Supplementary Note: Computed Effects of Nanobody Mutations at a Csm3 Surface

One lysine gives this site its character: it lies in a target loop between a cysteine and a threonine, and two tyrosines of the starting binder reach it. The target is Csm3, a bacterial CRISPR system Cms endoribonuclease, and the binder is a nanobody. Structures and binding changes alike come from a computational model judging predicted interfaces; nothing here is measured.

Target sequence: MKLKKYLSLTGVLHCKTQLRIGGTKDGIVEPGGVDNPIIRHPVTSLPYVPGSSIKGKMRSLLELDKETGSNIRDNGKPCECGACLVCKVFGSHGMNNKEITRILVRDCPVTQESETTLRELQAEKGMNFADIKSENIINRKTGTTIKGGLRTQETIPAGTQFSLTITVKLFDNDNEEKITEFVRKGLSLLEKDYLGGSGSRGYGQVEIKNLEIKEL

Starting binder sequence: QVQLVESGGGLVQAGDSLRLSCAASGRTSKFYSVGWFRQALGKEREFVAVIYWIGNSTYYTDSVKGRFTISRDNAKNTVYLQMNSLKPEDTAVYYCARADVVGGGSAFDPDEYDYWGQGTQVTVSS

Here is the predicted structure of the unmutated complex.
Amino acid sequence: MKLKKYLSLTGVLHCKTQLRIGGTKDGIVEPGGVDNPIIRHPVTSLPYVPGSSIKGKMRSLLELDKETGSNIRDNGKPCECGACLVCKVFGSHGMNNKEITRILVRDCPVTQESETTLRELQAEKGMNFADIKSENIINRKTGTTIKGGLRTQETIPAGTQFSLTITVKLFDNDNEEKITEFVRKGLSLLEKDYLGGSGSRGYGQVEIKNLEIKEL
Amino acid sequence: QVQLVESGGGLVQAGDSLRLSCAASGRTSKFYSVGWFRQALGKEREFVAVIYWIGNSTYYTDSVKGRFTISRDNAKNTVYLQMNSLKPEDTAVYYCARADVVGGGSAFDPDEYDYWGQGTQVTVSS
Repeated sequence: MKLKKYLSLTGVLHCKTQLRIGGTKDGIVEPGGVDNPIIRHPVTSLPYVPGSSIKGKMRSLLELDKETGSNIRDNGKPCECGACLVCKVFGSHGMNNKEITRILVRDCPVTQESETTLRELQAEKGMNFADIKSENIINRKTGTTIKGGLRTQETIPAGTQFSLTITVKLFDNDNEEKITEFVRKGLSLLEKDYLGGSGSRGYGQVEIKNLEIKEL
Repeated sequence: QVQLVESGGGLVQAGDSLRLSCAASGRTSKFYSVGWFRQALGKEREFVAVIYWIGNSTYYTDSVKGRFTISRDNAKNTVYLQMNSLKPEDTAVYYCARADVVGGGSAFDPDEYDYWGQGTQVTVSS
């Protein structure tokens, strides 16, 4: 199996609703810090969308899609059959059914336009590239809020735009059109569902615009 | 602190165009989102369109995509809804709503908006 070519699928990931992809909390509480931070680039402190979050969600949705013929294993883990299009494109780690992934979903930085606006807001109001939400802690016996029981969390603001890049590796026996249409299908399913946490609250609805394919 | 005044509604025929304006006055910020909602007689208020505070990102409910365009003019502190190819189903009272960046999390949730206009009637006859 010999590498034939690379394709690049590029687009812009638009947040239709606020997006929450949780960052690391190491148990050290700093004065004035938020309880539940978002994931941030360690150098720029800007929010980003991990490629693994997109890839994992696409795979999960494609496995549930009735037209793909894929099966989620009895324990809820990803398919390892090695024969379905999900295993071929996303890879398989099954002992007798290994498949090399055909796609690399890169980490998605904010677009230059979104970065400019976030930096202007930080300079003017001191906000650290995220919206801060307070949520009430609910008394399970009464269904009412606990007085003084607020927690804070960060969210990526609705309207934020991220640069999406998916590299597709095609080997000499791969069907280019079939693989690229499968990737587009995964992105289309993602648009109908949600990314990140709190989807039941309407978080993480996204739209992908200006999707283009180029040979590298 | 902020007052919103909609204008540009009226009676038109199917296929016509209208432009709604949402003018803001009072103490305003340049970091704001504006949503348009509509309420037809006997129905719940529904989301129509939003222009977000970040990057002029826009989103539209499916029934108006390709026909309606939201835009803003920060110099005039006004947001517009250009409504083309109007249909009888577009008949409603149209409301603009504004959220400063701190409160503007979700375009679909009216509770995320801090300020509301009084509404302007749009009537589309067949």

Numbering runs sequentially along each chain. The lysine is target K16. Beside it lie a strand edge (H14, G159, Q161) and a helix running from E113 to K125, which mixes acidic residues with greasy ones such as L121. In the starting model, binder CDR1 and CDR2 cover the helix and strand edge, while CDR3 reaches T17, L121 and K133. Each step below is compared with the best design so far, which changes only when a step scores above it.

1. The first step combines G55I in CDR2 with G105D in CDR3. G55 sits lightly against target E113, T117 and Q161, and G105 lies near Q18, K133 and A158. The pair scores far below the starting design, which remains the best design so far. The model finds no reliable pose, so there are no new contacts to read. Isoleucine is much bulkier than glycine and may not fit beside the helix, but the aspartate arrives with it and the two effects cannot be separated.

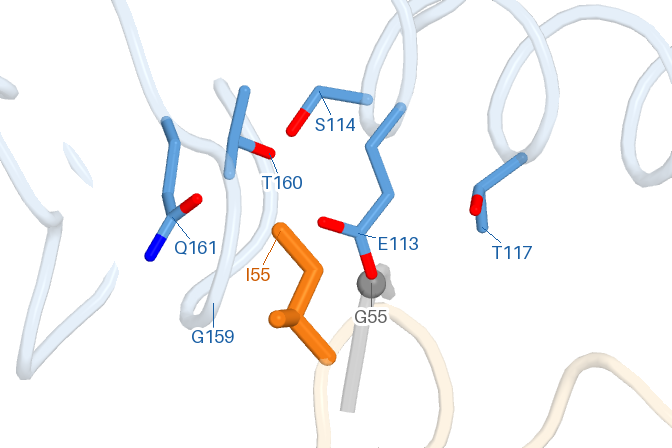
Close-up of G55I, with the old side chain in gray, the new one in orange and target residues E113, S114, T117, G159, T160 and Q161 in blue. In every panel, a dashed line is a polar contact in that particular model; the discussion ignores those that don't recur across predictions.

2. Next come Y52P, I54P and G55R in CDR2, with V101T in CDR3. Y52 hydrogen-bonds to the backbone of K16 and lies against K16, A158 and G159; I54 fills a patch formed by S114, T117, L118, G159 and T160; G55 is lightly placed near the helix; V101 rests on L121. Predicted binding is greatly reduced, and the best design so far stands. Again no trustworthy pose emerges. Two prolines probably stiffen and reshape the CDR2 loop, though four mutations together leave the blame shared.

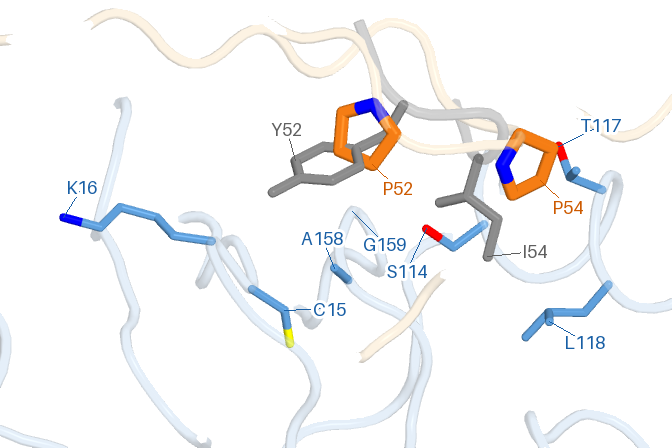
Close-up of I54P and Y52P, laid onto the earlier design's pose, with target residues C15, K16, S114, T117, L118, A158 and G159.

3. This step pairs two CDR3 mutations, G105A and F108I. G105 lies near Q18, K133 and A158, while F108 packs against T17. Predicted binding is essentially unchanged, so the starting design is kept. A105 stays close to Q18 and A158, and I108 still packs against T17. Isoleucine is also hydrophobic, which probably lets it stand in for phenylalanine here.

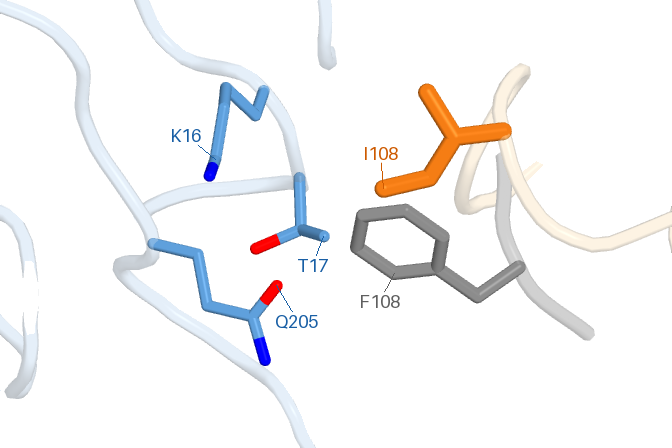
Close-up of F108I, with target residues K16, T17 and Q205.

4. Y52V in CDR2 is joined by E112Q in CDR3. Y52 holds the backbone of K16 through a hydrogen bond and covers K16, A158 and G159; E112 forms a salt bridge with K133. The modelled interaction gets much weaker, and the starting design again stays in place. The model offers no dependable pose. Each mutation removes a polar function: valine's side chain cannot hydrogen-bond, and neutral glutamine cannot form a salt bridge. Either loss, or both, may matter.

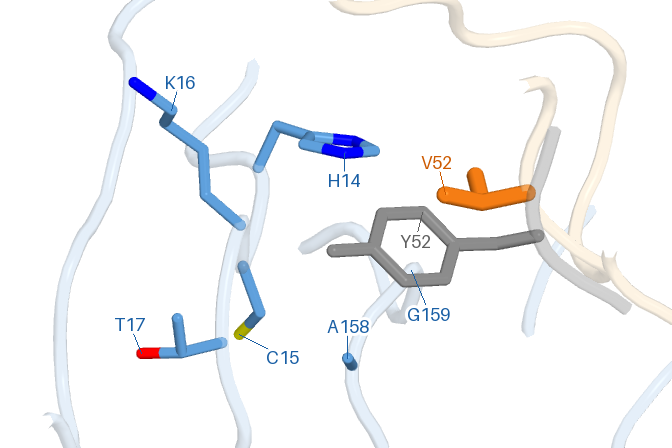
Close-up of Y52V, with target residues H14, C15, K16, T17, A158 and G159.

5. G55A and G105S return to the two glycines of the first step. Both still make only light contacts, G55 with E113, T117 and Q161, and G105 with Q18, K133 and A158. The pair is predicted to stabilize the complex, and it becomes the best design so far. A55 now packs against E113 and makes a backbone hydrogen bond to T117; S105 packs against Q18 and shares a backbone-to-backbone hydrogen bond with it. Elsewhere, V102 comes to rest on M127. Small side chains probably add contact without crowding, but the gain belongs to the pair.

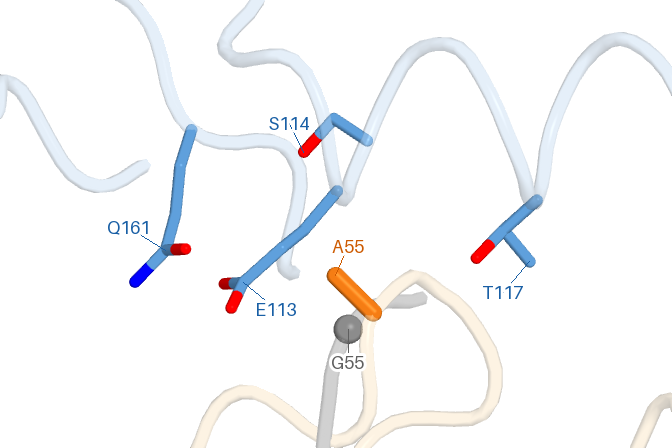
Close-up of G55A, with target residues E113, S114, T117 and Q161.

6. K30H in CDR1 is combined with V102N, G103H and S105N in CDR3. K30 packs against E120 and forms a salt bridge with it, V102 rests on M127, G103 makes a backbone hydrogen bond to K133, and S105 holds Q18. This set scores below the best design so far, which is retained. The binder shifts in its pose. N102 gains hydrogen bonds to Q18 and D131 and more contact with K133, and H30 moves to E124 and K125, but N105 loses its hold and F31 gives up its packing on E120, L121 and E124. The new polar contacts probably do not repay that lost hydrophobic packing.

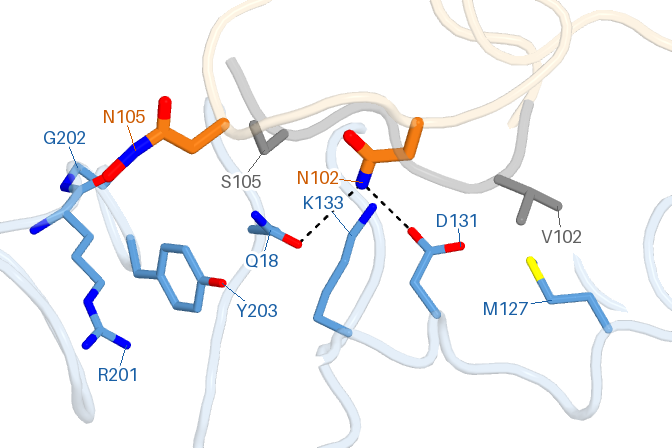
Close-up of V102N and S105N, with target residues Q18, M127, D131, K133, R201, G202 and Y203.

7. Here S57K in CDR2 accompanies G104N in CDR3. S57 hydrogen-bonds to the backbone of G159 and packs against Q161, whereas G104 only comes near D131 and K133. The combination is predicted to destabilize the complex severely, and it is not carried forward. No credible pose is found. Lysine is far larger than serine and may not fit so close to the strand, although G104N could contribute.

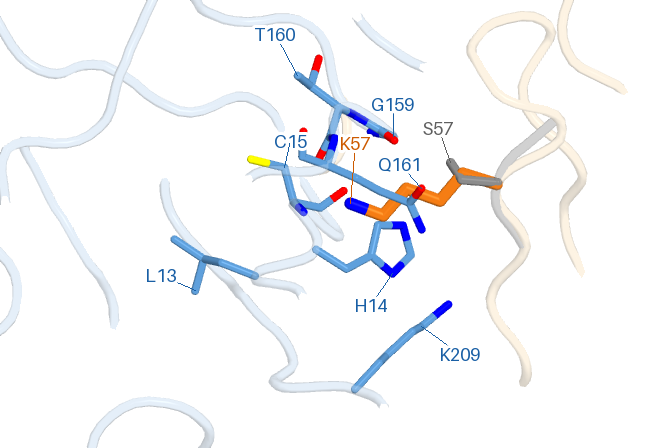
Close-up of S57K, laid onto the earlier design's pose, with target residues L13, H14, C15, G159, T160, Q161 and K209.

8. Four mutations arrive together: Y59S in CDR2, and V101S, V102S and S106D in CDR3. Y59 hydrogen-bonds to K16 and packs against K16 and E207; V101 sits on L121, V102 on M127, and S106 close to T17. Predicted binding is improved, and this becomes the best design so far. S59 now hydrogen-bonds to H14 and S102 to D131, S101 has no lasting contact, and D106 remains near T17. K30 adds a salt bridge with E124, and Y52 packs against K16. Serine's polarity probably suits D131 better than valine's, but the four contributions are not separated.

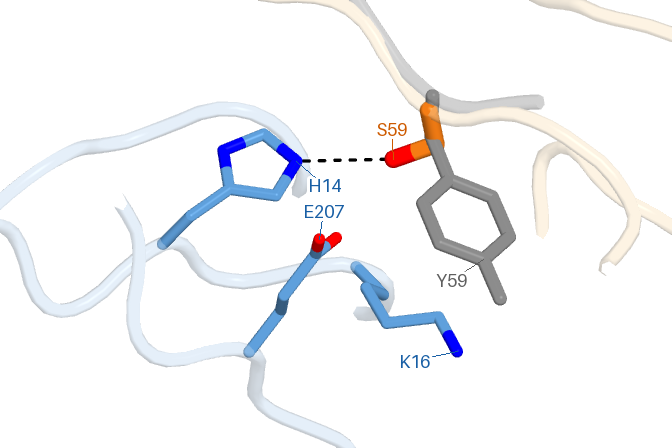
Close-up of Y59S, with target residues H14, K16 and E207.

9. K30D in CDR1 is tried with S102K in CDR3. K30 forms salt bridges with E120 and E124, and S102 hydrogen-bonds to D131. The pair is predicted to diminish binding, so the best design so far is unchanged. D30 has no steady partner, and K102 only comes near D131. An aspartate facing two glutamates is probably repelled, since all three carry negative charge.

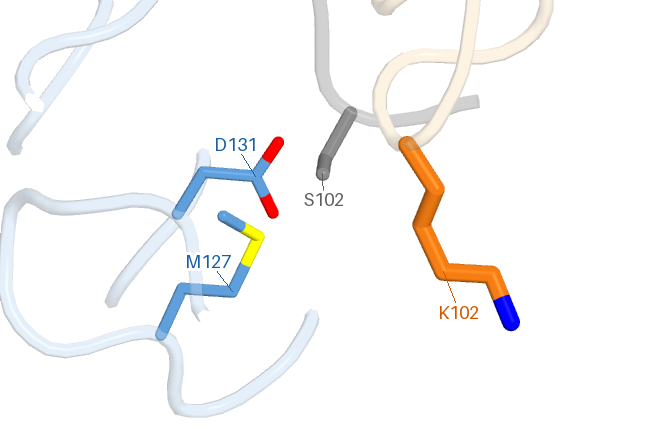
Close-up of S102K, with target residues M127 and D131.

10. Two prolines enter CDR2 through W53P and A55P. W53 packs against T117, L121 and P157; A55 packs against E113 and makes a backbone hydrogen bond to T117. The modelled interaction gets weaker, and the double mutant is set aside. P53 keeps only a light touch on T117, and P55 keeps E113 but loses the T117 hydrogen bond. I54 reaches E113 and D100 gains a backbone hydrogen bond to K125, while K30 loses E124, Y52 its packing on K16, and I54 its packing on G159. The lost backbone bond at position 55 may contribute, but this step cannot tell one proline from the other.

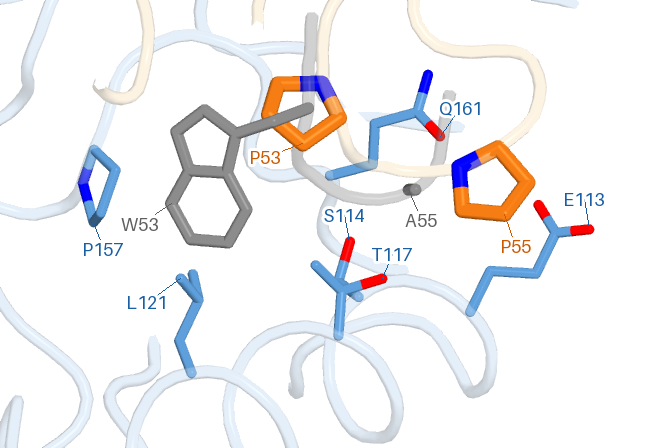
Close-up of A55P and W53P, with target residues E113, S114, T117, L121, P157 and Q161.

11. K30S and F31Y in CDR1 come with A55G and T58F in CDR2. K30 bridges E120 and E124; F31 packs against E120, L121, E124 and K125; A55 touches E113 and T117; T58 makes backbone hydrogen bonds to H14 and K209. The set scores far below the best design so far, which is kept. S30 is merely near E124, Y31 no longer packs on K125, G55 retains only its T117 bond, and F58 only its K209 bond. S57 gains H14 and G159. Losing the lysine's positive charge beside two glutamates probably hurts, though the size of the drop cannot be pinned on one mutation.

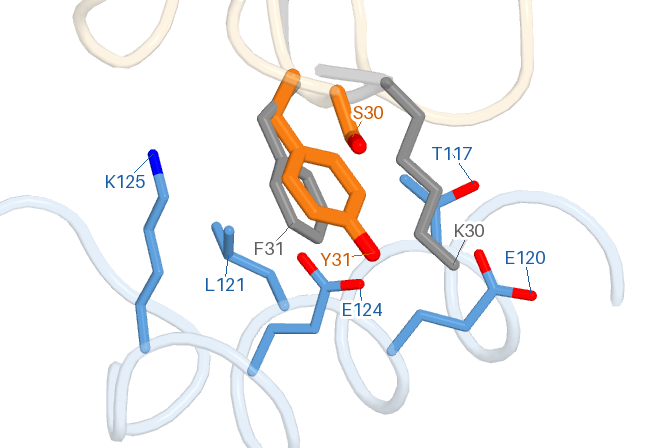
Close-up of F31Y and K30S, with target residues T117, E120, L121, E124 and K125.

12. CDR3 takes four mutations: S102E, G103Y, S105V and F108L. S102 hydrogen-bonds to D131, G103 has no steady contact, S105 holds Q18, and F108 packs against K16 and T17. Predicted binding is reduced, leaving the best design so far in place. Y103 finds M127 and D131, but E102 makes only light contact with L121, K125 and M127, V105 is just near A158, and L108 just near Q205. Glutamate and D131 are both negative, which may explain the lost bond at 102; the other changes may add to the cost.

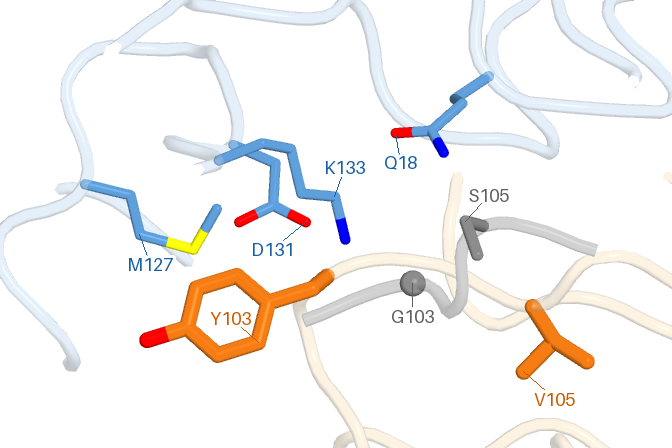
Close-up of G103Y and S105V, with target residues Q18, M127, D131 and K133.

13. A55G in CDR2 is coupled with S105T in CDR3. A55 packs against E113 and makes its backbone hydrogen bond to T117, while S105 holds Q18. Predicted binding stays about level, and the best design so far is retained. G55 keeps the T117 bond without the E113 packing, and T105 gives up Q18 for a light touch on A158. The lost contacts are probably worth little in the model.

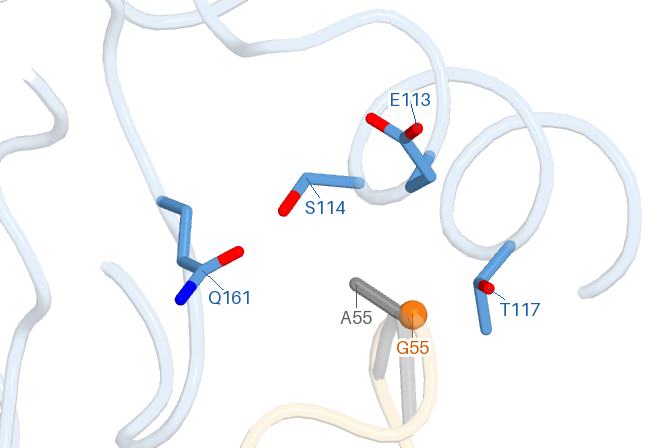
Close-up of A55G, with target residues E113, S114, T117 and Q161.

14. S29G in CDR1 is paired with W53P in CDR2. S29 has no steady contact; W53 packs against T117, L121 and P157. The pair is predicted to boost binding and becomes the best design so far. G29 still touches nothing lasting, and P53 only brushes T117. Y52 loses its packing on K16, and S105 its contacts with Q18. The contacts do not explain this gain.

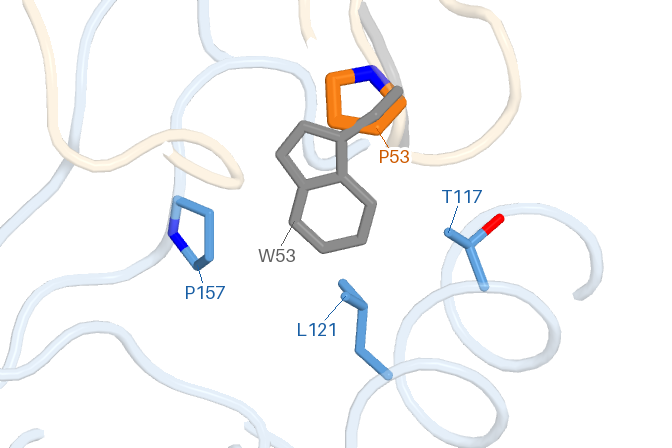
Close-up of W53P, with target residues T117, L121 and P157.

This last design is the overall best, predicted to bind far better than the start, with a confidently modelled interface. It carries S29G, W53P, G55A, Y59S, V101S, V102S, G105S and S106D.

Final binder sequence: QVQLVESGGGLVQAGDSLRLSCAASGRTGKFYSVGWFRQALGKEREFVAVIYPIANSTSYTDSVKGRFTISRDNAKNTVYLQMNSLKPEDTAVYYCARADSSGGSDAFDPDEYDYWGQGTQVTVSS

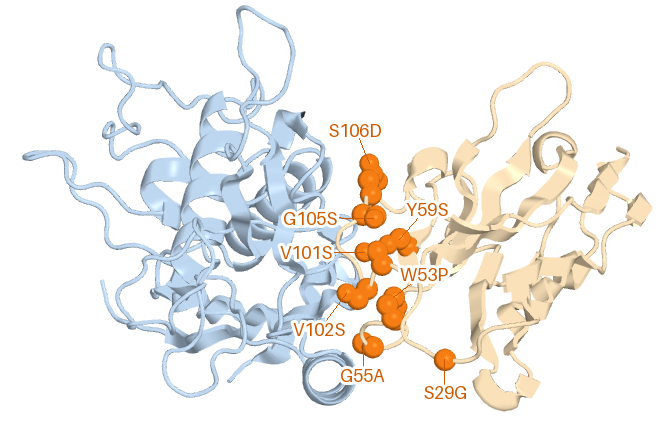
The whole final complex, with the target in pale blue, the binder in pale orange and the side chains that differ from the start as orange spheres.

The predictions favor a binder that meets this target's acidic helix with a positive charge and a flat hydrophobic ring. K30 pairs with E120, and F31 covers T117, L121 and the residues around them. Histidine, aspartate and serine at position 30 all appear in weaker designs, though always alongside other mutations.

In CDR2, a side chain that is both aromatic and polar suits position 52, where Y52 reaches the backbone of K16; valine and proline there occur only in steps that fail badly. I54 supplies hydrophobic packing between helix and strand. Position 55 favors something small: glycine and alanine are both tolerated, while isoleucine, arginine and proline appear only in losing combinations. S57 suits the tight spot by G159, and S59 can serve H14. Proline at 53 falls in one losing pair and one winning pair, so the tryptophan is not essential, and proline at 55 is the likelier problem in the losing pair.

In CDR3, serine at 102 looks better suited to D131 than lysine or glutamate, and position 105 accepts small residues. F108 wants a hydrophobic side chain; isoleucine holds its place, while leucine loses contact in a weaker set. What to avoid, on this evidence, is negative charge facing E120 and E124, bulk at 55 or 57, and proline at 52, 54 or 55. Most of these lessons rest on grouped mutations, so single changes would be the clearest next test.